The target was thiamine biosynthesis protein ThiS.

Target sequence: MEILLNGEIYKIPENYALSDLIMRLNLQEKRIAVEINEDIIPRSQYIHRCLQSGDKVEIVHAIGGGSN

Starting antibody Fv, with heavy (H:) and light (L:) chains each numbered sequentially: VH: QVQLVQSGAEVKKPGASVKVSCKASGYTLPNDEISWVRQAPGQGIEWMGWIIPYDGLTNYAQKVQGRVTMTTDRSTSTAYMDLRSLRSDDTAVYYCARDQLVINLGGGSSISTYVWGQGTTVTVSS VL: DVVMTQSPLSLPVTLGQPASISCRSSQSLLLFDGNTYLNWFQQRPGQSPRRLIYKASNRDSGVPDRFSGSGSGTDFTLKISRVEAEDVGFYYCMQYLGSTYTFGGGTKVEIK

This is the structural model for those sequences.
């Protein structure tokens, strides 16, 4: 299935959690902020959020002391 | 700076199989997409399928569905295209192509790098 | 599958003059993100293809600015503002919006 990841089409398996995507991108140890369809997803919810086809996922680095 | 180096030319008889390799030098990205295409002598380019190395996801063109298997070996940064039940109209140059996507986490545009292998000639003759 | 139709099949050109290649898709290549998922490739004689244009209008790295892509939806154009001898070869459009990709039939550019 396909999502939009930071403005690009991105191919992922069915039943992929947001935490699986974060691991694939090697971002599990980084300070990041995540939105899905303009809703902010807290890190505690990454494992619970199942990605769906057409989800608009925005991931940004929190550089310089921003909060997740 | 990424190069794709494909395996050498092959001559096969009808009914045989061929497995073409495509090695990425100097880099492996889990985000890569690898397509395989072919070009018969004097003809245009035909897309055969893609593979996502990280998850092993594939999708094949209907014309080759059931005869093709695409795989990767991430430890060697090598993709494979295995085409079975060869026939004379499978004679072509086979190319791999890599769409390497670098996700920009700083809020700018992501960067796509698109590179091709040198091609592998497969000749199927009686 | 999305059908991609290129025209002309052969395009004889004069050095230093403009050239234009058309590509039409059987379905819109515009996604709700505002992007149009069409590539243009160049294949010089005896060589592997290279990407010239991505997302219909973005020039790839190292591609001369005499190449430009335009169009959205179903009708696309590759332009060469001033043809040079090194531009001889085949040109292909490709859609990459769907789950399967489709090339156009190709256009041969040759110096007359």
């Amino acid at each position: 299935m396909e999502i939009l990841l930071n403005g690009e089409i991105y191919k992922i398996p069915e039943n992929y959690a947001l935490s699986d995507l974060i691991m694939r991108l090697n971002l599990q140890e980084k300070r990041i902020a995540v939105e899905i369809n303009e809703d902010i997803i807290p890190r505690s919810q990454y494992i619970h959020r199942c990605l769906q086809s057409g989800d608009k996922v925005e991931i940004v680095h929190a550089i310089g002391g921003g909060s997740n | 700076q990424v190069q794709l180096v494909q395996s050498g030319a092959e001559v096969k008889k009808p009914g045989a199989s061929v497995k073409v390799s495509c090695k990425a030098s100097g880099y492996t990205l889990p985000n890569d997409e690898i397509s395989w295409v072919r070009q018969a002598p004097g003809q245009g380019i035909e897309w055969m399928g893609w593979i996502i190395p990280y998850d092993g996801l594939t999708n094949y063109a209907q014309k080759v569905q059931g005869r093709v298997t695409m795989t990767t070996d991430r430890s060697t940064s090598t993709a494979y295209m295995d085409l079975r039940s060869l026939r004379s109209d499978d004679t072509a140059v086979y190319y791999c192509a890599r769409d390497q996507l670098v996700i920009n986490l700083g809020g700018g545009s992501s960067i796509s790098t698109y590179v091709w292998g040198q091609g592998t000639t497969v000749t199927v003759s009686s | 599958d999305v059908v991609m139709t290129q025209s002309p099949l052969s395009l004889p050109v004069t050095l230093g003059q403009p050239a234009s290649i058309s590509c039409r898709s059987s379905q819109s290549l515009l996604l709700f993100d505002g992007n149009t998922y069409l590539n243009w490739f160049q294949q010089r004689p005896g060589q592997s293809p290279r990407r010239l244009i991505y997302k219909a209008s973005n020039r790839d790295s190292g591609v001369p600015d005499r190449f430009s892509g335009s169009g959205s939806g179903t009708d696309f154009t590759l332009k060469i503002s001033r043809v040079e001898a090194e531009d001889v070869g085949f040109y292909y459009c490709m859609q990459y919006l769907g789950s399967t990709y489709t090339f156009g039939g190709g256009t041969k550019v040759e110096i007359k």

All structures and binding outcomes here were computational predictions, and none came from an assay.

The first candidate was H:L57I+H:L105F. H:Leu57 had rested against the target's Ile12 and Pro13 (target residues carry no prefix). H:Leu105, in CDR-H3, had touched Leu27, Ile59, Val60 and His61. Following these mutations, the binder was predicted to bind more strongly, and it became the parent. H:Ile57 added Lys11, while H:Phe105 gave up Val60, reached Asn6 and Leu25, and kept a backbone hydrogen bond with His61. The ring probably covered this hydrophobic patch more fully, though either mutation could have helped.

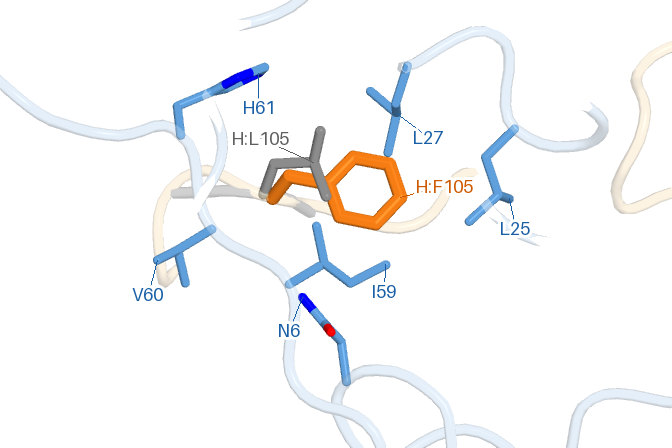
H:L105F among Asn6, Leu25, Leu27, Ile59, Val60 and His61, with the old side chain gray, the new one orange and target residues blue. Only one of the repeated predictions is pictured each time, with dashes for its possible hydrogen bonds; some don't hold up in repeat predictions, and the text doesn't count them.

L:G34V+L:Y37W altered CDR-L1, where L:Gly34 had no steady contact and L:Tyr37 lay against Ile9. The modelled complex showed improved binding, and both mutations were kept. L:Trp37 spanned Glu8 and Ile9, L:Asn35 gained a hydrogen bond to the Gly7 backbone, and L:Asp33 left Leu4. L:Val34 made no steady contact here, so the broader ring or a reshaped loop may have been responsible.

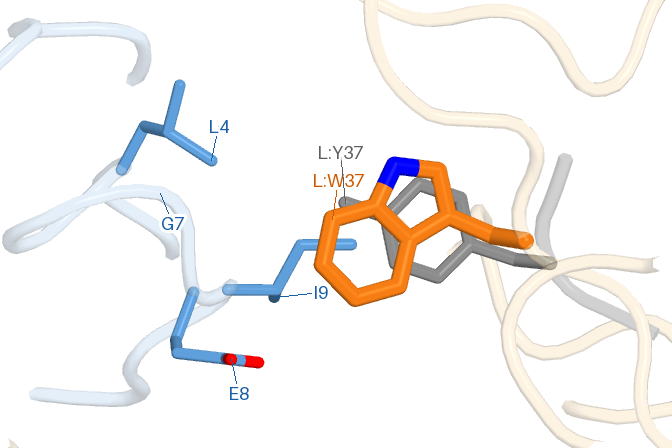
L:Y37W near Leu4, Gly7, Glu8 and Ile9.

In H:N104S+H:S109T+L:G98Q, only H:Asn104 had held the target, through a backbone hydrogen bond to Asn6. Predicted binding was on par with the parent's, so the parent stayed. Serine kept that bond, which needs no particular side chain. L:Leu31 moved from Ile9 to Leu4, and H:Asp55 lost its hydrogen bond to Tyr16, at no evident net cost.

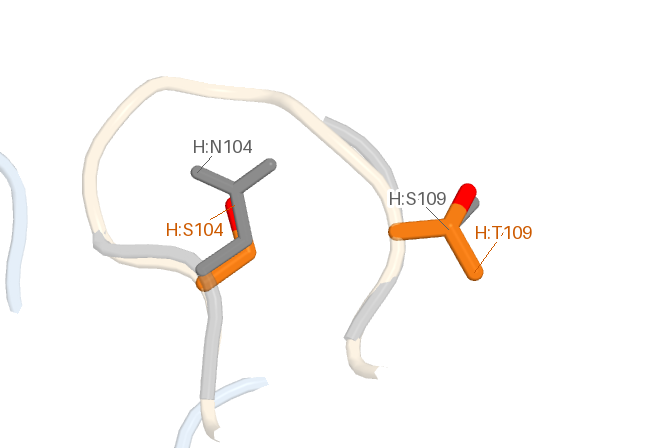
H:N104S and H:S109T, with no target residue close enough to draw.

H:W50D+L:F32V replaced two aromatics, H:Trp50 against Lys11 and L:Phe32 against Leu4. Relative to the parent, the pair made the computed interaction weaker. H:Asp50 formed a salt bridge with Lys11, but L:Val32 lost hold of the target, H:Ile57 left Lys11 and H:Phe105 left His61. The new charge pair apparently could not repay the lost packing.

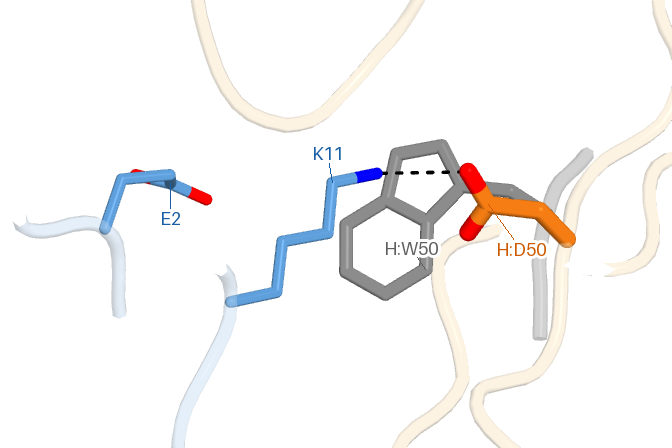
H:W50D beside Glu2 and Lys11.

H:N104S+H:S109T+L:L29S revisited H:Asn104, backbone-bonded to Asn6, and H:Ser109, which like L:Leu29 had no steady contact. These mutations were predicted to make the antibody bind better, and all were carried forward. The Asn6 bond persisted, and L:Tyr96 now hydrogen-bonded to Glu2 and lay against Glu2 and Ile9, although L:Asn35 released Gly7. The heavy-chain pair had brought no gain alongside L:G98Q, so L:Ser29 may have helped indirectly by letting the light-chain loops settle differently.

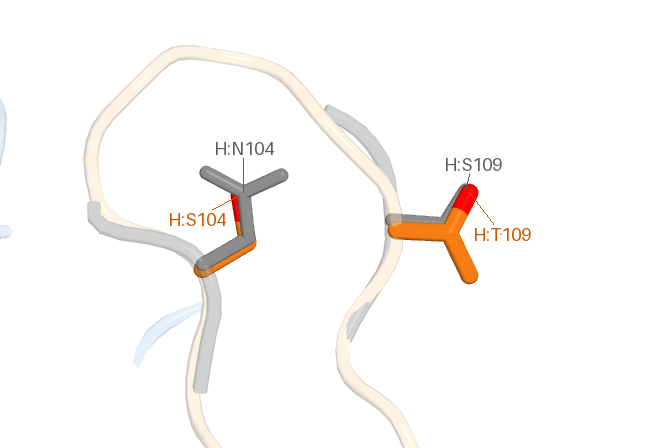
H:N104S and H:S109T, with no target residue within drawing range.

H:P30G+H:D55N changed two partners of Arg24. H:Pro30 had touched it and bonded to it through the backbone. H:Asp55 had formed a salt bridge with it, hydrogen-bonded to Tyr16 and touched Pro13. The resulting binder was expected to bind far more weakly, and it could not be placed reliably on the target. Removing the charge while loosening a proline-stiffened loop plausibly undid this site.

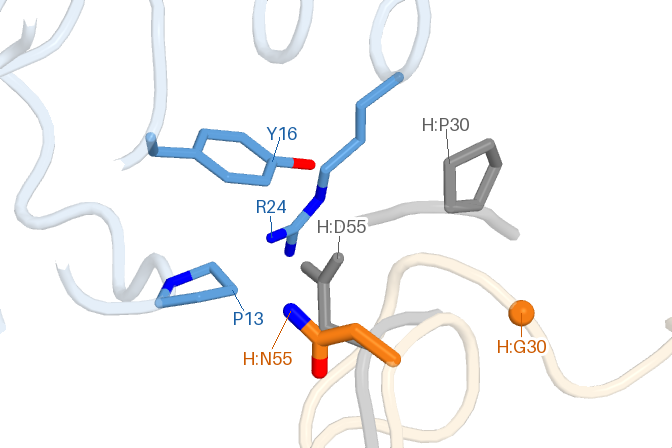
H:D55N and H:P30G near Pro13, Tyr16 and Arg24, with the variant overlaid on the parent's pose.

Next came H:Y54M+H:I57V+L:F32I. H:Tyr54 had leaned on Arg24, and H:Ile57 on Lys11, Ile12 and Pro13. In this parent, L:Phe32 covered Glu2, Ile3, Leu4, Ile9 and Gly54. The modelled complex showed severely impaired binding. Methionine still met Arg24, but valine kept only Pro13 and L:Ile32 had no steady partner. Lost nonpolar coverage on both chains was the likely cause.

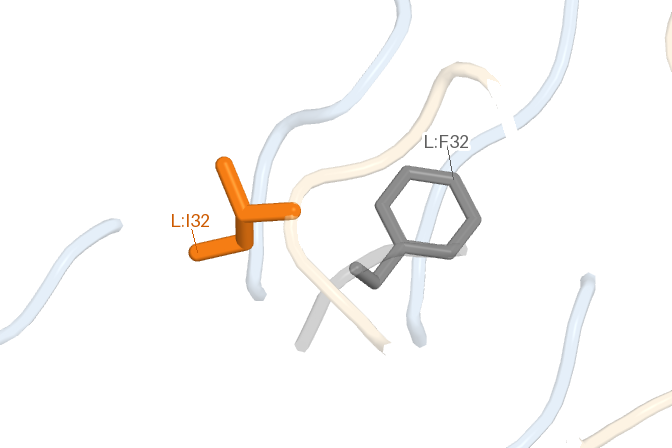
L:F32I, with the parent overlaid on the new pose and no target residue close enough to draw.

H:Y54D+L:W37Y+L:L97S changed the rings lying against Arg24 and Ile9, respectively, plus a leucine with no steady contact. Predicted binding was weaker than the parent's. H:Asp54 formed a salt bridge with Arg24, and L:Tyr37 hydrogen-bonded to the backbone of Gly7 and Ile9, while H:Asp55 lost its bond to Tyr16. The added polar contacts seemed a poor exchange for ring surface.

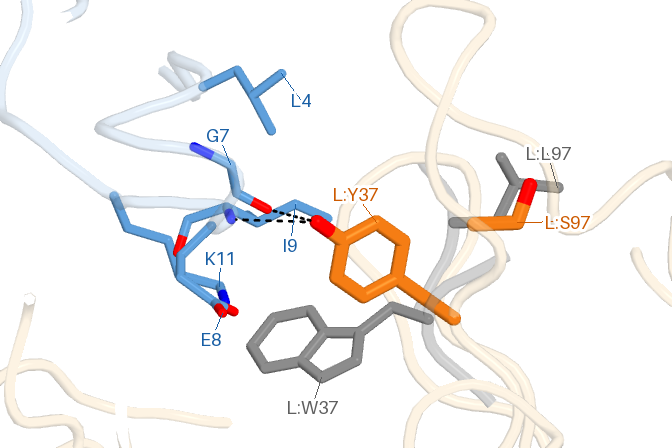
L:W37Y and L:L97S, with Leu4, Gly7, Glu8, Ile9 and Lys11.

H:D55M+H:S104N replaced the aspartate bonded to Arg24 and Tyr16 and the serine backbone-bonded to Asn6. It made the computed interaction far weaker. The pose shifted, H:Met55 retained only Pro13, and H:Pro30 lost its bond to Arg24. Asparagine kept the Asn6 bond and had served in earlier parents, so suspicion fell on the missing carboxylate.

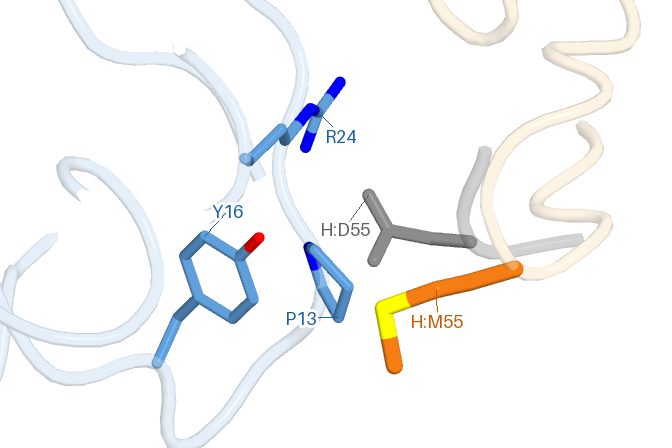
H:D55M near Pro13, Tyr16 and Arg24.

L:L31M+L:W37F exchanged two residues that had rested on Ile9. The antibody was predicted to bind about the same, and the parent was retained. L:Met31 only grazed Glu2, whereas L:Phe37 touched both Leu4 and Ile9. A smaller ring appeared adequate here, at least in this combination.

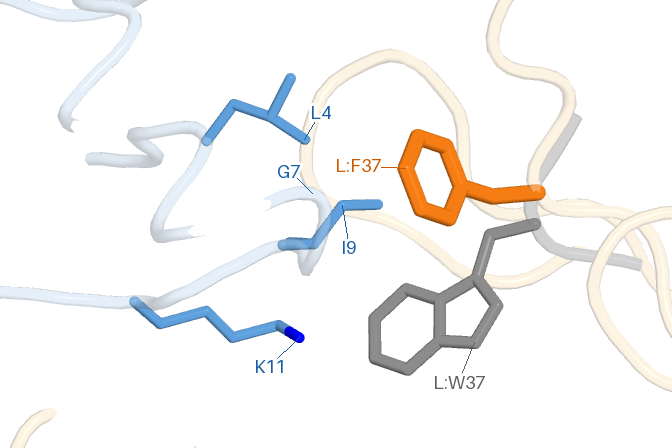
L:W37F with Leu4, Gly7, Ile9 and Lys11.

H:Y54D+H:F105L removed the tyrosine on Arg24 and the phenylalanine against Asn6, Leu25, Leu27 and Ile59. Following this pair, the binder was expected to bind far more weakly. H:Asp54 scarcely reached Arg24, and the bonds from H:Pro30 to Arg24 and H:Asp55 to Tyr16 disappeared. Leucine kept the His61 backbone bond but missed Asn6 and Leu25, so both sites probably suffered.

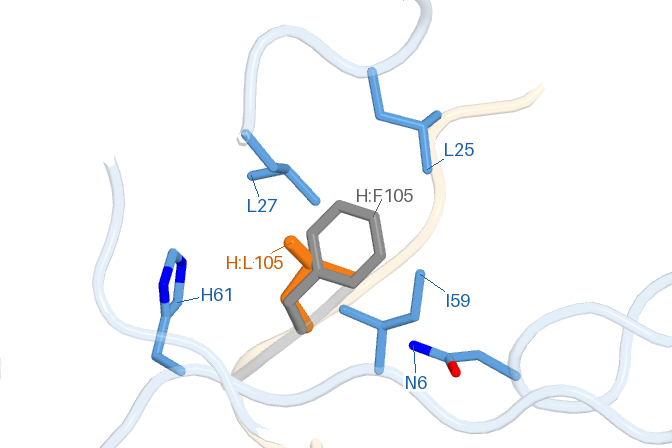
H:F105L among Asn6, Leu25, Leu27, Ile59 and His61.

In H:S104R+L:Y101A, the old serine had bonded through its backbone to Asn6, and the tyrosine had hydrogen-bonded to Lys11. The modelled complex showed greatly impaired binding. Arginine preserved the Asn6 bond, but alanine made no steady contact, L:Tyr96 left Glu2 and L:Leu31 left Ile9. L:Tyr101 may have supported its neighbours as well as holding Lys11, although a cost from arginine could not be excluded.

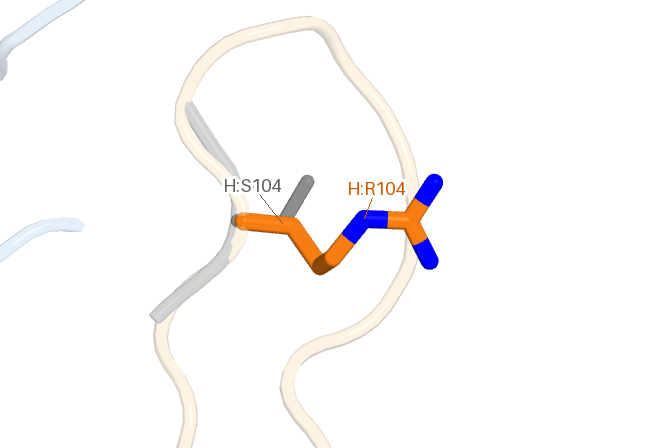
H:S104R, with no target residue near enough to draw.

H:L29Y+H:Y54D+H:I57V altered a leucine without steady contact, the tyrosine on Arg24 and the isoleucine spanning Lys11 to Pro13. Predicted binding fell far below the parent's. H:Asp54 made a salt bridge with Arg24, yet H:Pro30 and H:Asp55 again lost their hydrogen bonds to Arg24 and Tyr16, and valine reached only Pro13. Every replacement of H:Tyr54 had cost that Tyr16 bond, suggesting that the ring helped position the loop.

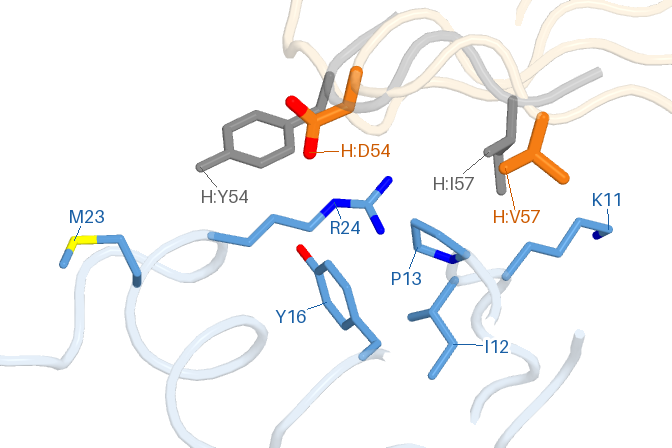
H:Y54D and H:I57V near Lys11, Ile12, Pro13, Tyr16 and Arg24.

H:F105Y+L:Y96R+L:Y101A changed the phenylalanine in the Leu25 patch and the tyrosines hydrogen-bonded to Glu2 and Lys11, respectively. The computed interaction became far weaker, with no dependable placement of the antibody. A hydroxyl among hydrophobic residues, a positive charge near Lys11 or the loss of L:Tyr101 could each have contributed.

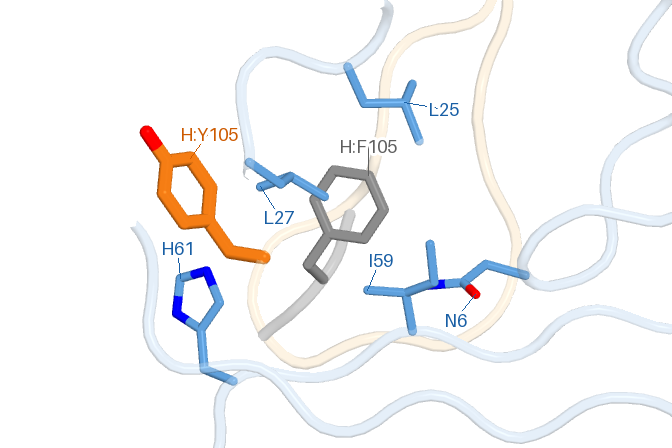
H:F105Y with Asn6, Leu25, Leu27, Ile59 and His61, the variant overlaid on the parent's pose.

H:E33Y+H:D55Y replaced the acids that had formed salt bridges with Lys11 and Arg24, respectively. The antibody was predicted to bind far worse. H:Tyr33 only brushed Lys11, and H:Tyr55 kept Pro13 and the Tyr16 hydrogen bond but not the salt bridge. This suggested that charge mattered beyond packing and hydrogen bonding.

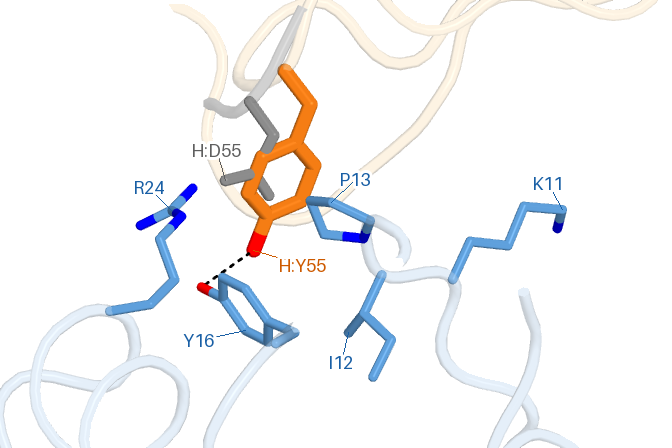
H:D55Y with Lys11, Ile12, Pro13, Tyr16 and Arg24.

H:I52A+H:S110L+L:W37F changed residues that had touched Lys11, Glu8 and Ile9, respectively. The binder was expected to bind far more weakly, and its position on the target was uncertain. L:Phe37 had been tolerated before, so a gap beside Lys11 or crowding at Glu8 seemed the likelier cause.

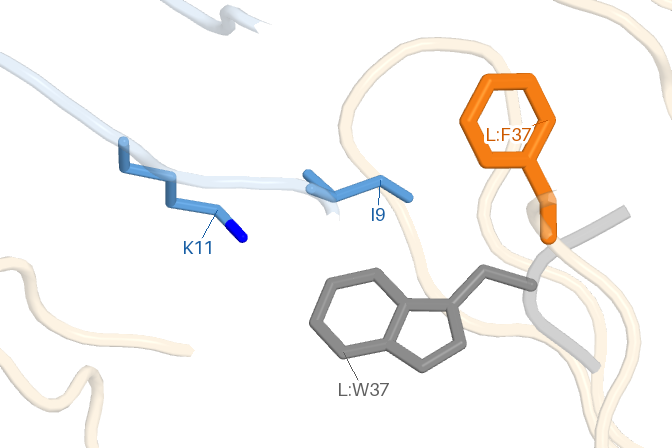
L:W37F near Ile9 and Lys11.

The best design was the parent established by the fifth candidate, carrying H:L57I+H:N104S+H:L105F+H:S109T+L:L29S+L:G34V+L:Y37W. It was predicted to bind far better than the start, with a confidently modelled interface.

Final sequence: VH: QVQLVQSGAEVKKPGASVKVSCKASGYTLPNDEISWVRQAPGQGIEWMGWIIPYDGITNYAQKVQGRVTMTTDRSTSTAYMDLRSLRSDDTAVYYCARDQLVISFGGGTSISTYVWGQGTTVTVSS VL: DVVMTQSPLSLPVTLGQPASISCRSSQSSLLFDVNTWLNWFQQRPGQSPRRLIYKASNRDSGVPDRFSGSGSGTDFTLKISRVEAEDVGFYYCMQYLGSTYTFGGGTKVEIK

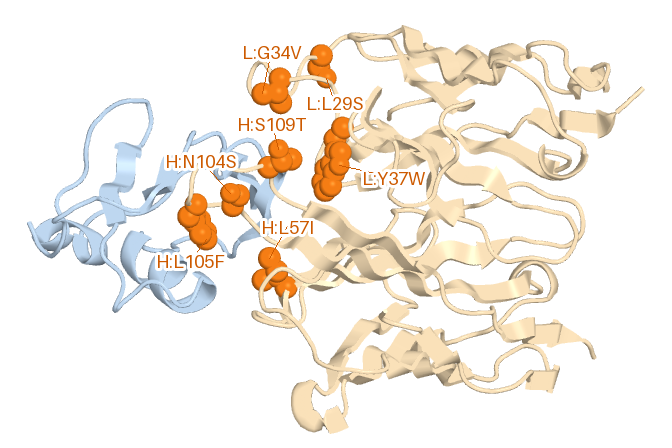
The whole final complex, with the target pale blue, the binder pale orange and side chains differing from the start as orange spheres.

The predictions favored a binder that met the target's basic residues with both charge and packing, although no mutation was tested alone. Lys11 was best served by acidic H:Glu33, bulky H:Trp50, H:Ile52 and H:Ile57, and the hydroxyl of L:Tyr101. Arg24 was best served by acidic H:Asp55, flanked by H:Tyr54 and H:Pro30.

Elsewhere the models preferred aromatics: H:Phe105 on the Leu25, Leu27 and Ile59 patch, L:Phe32 over Leu4, tryptophan or perhaps phenylalanine at L:37 on Ile9, and L:Tyr96 at Glu2. H:104 bonded through its backbone and accepted serine or asparagine. The changes to avoid, on these predictions, were neutralizing the acids, shrinking the hydrophobic contacts, and trading an aromatic ring for an extra salt bridge.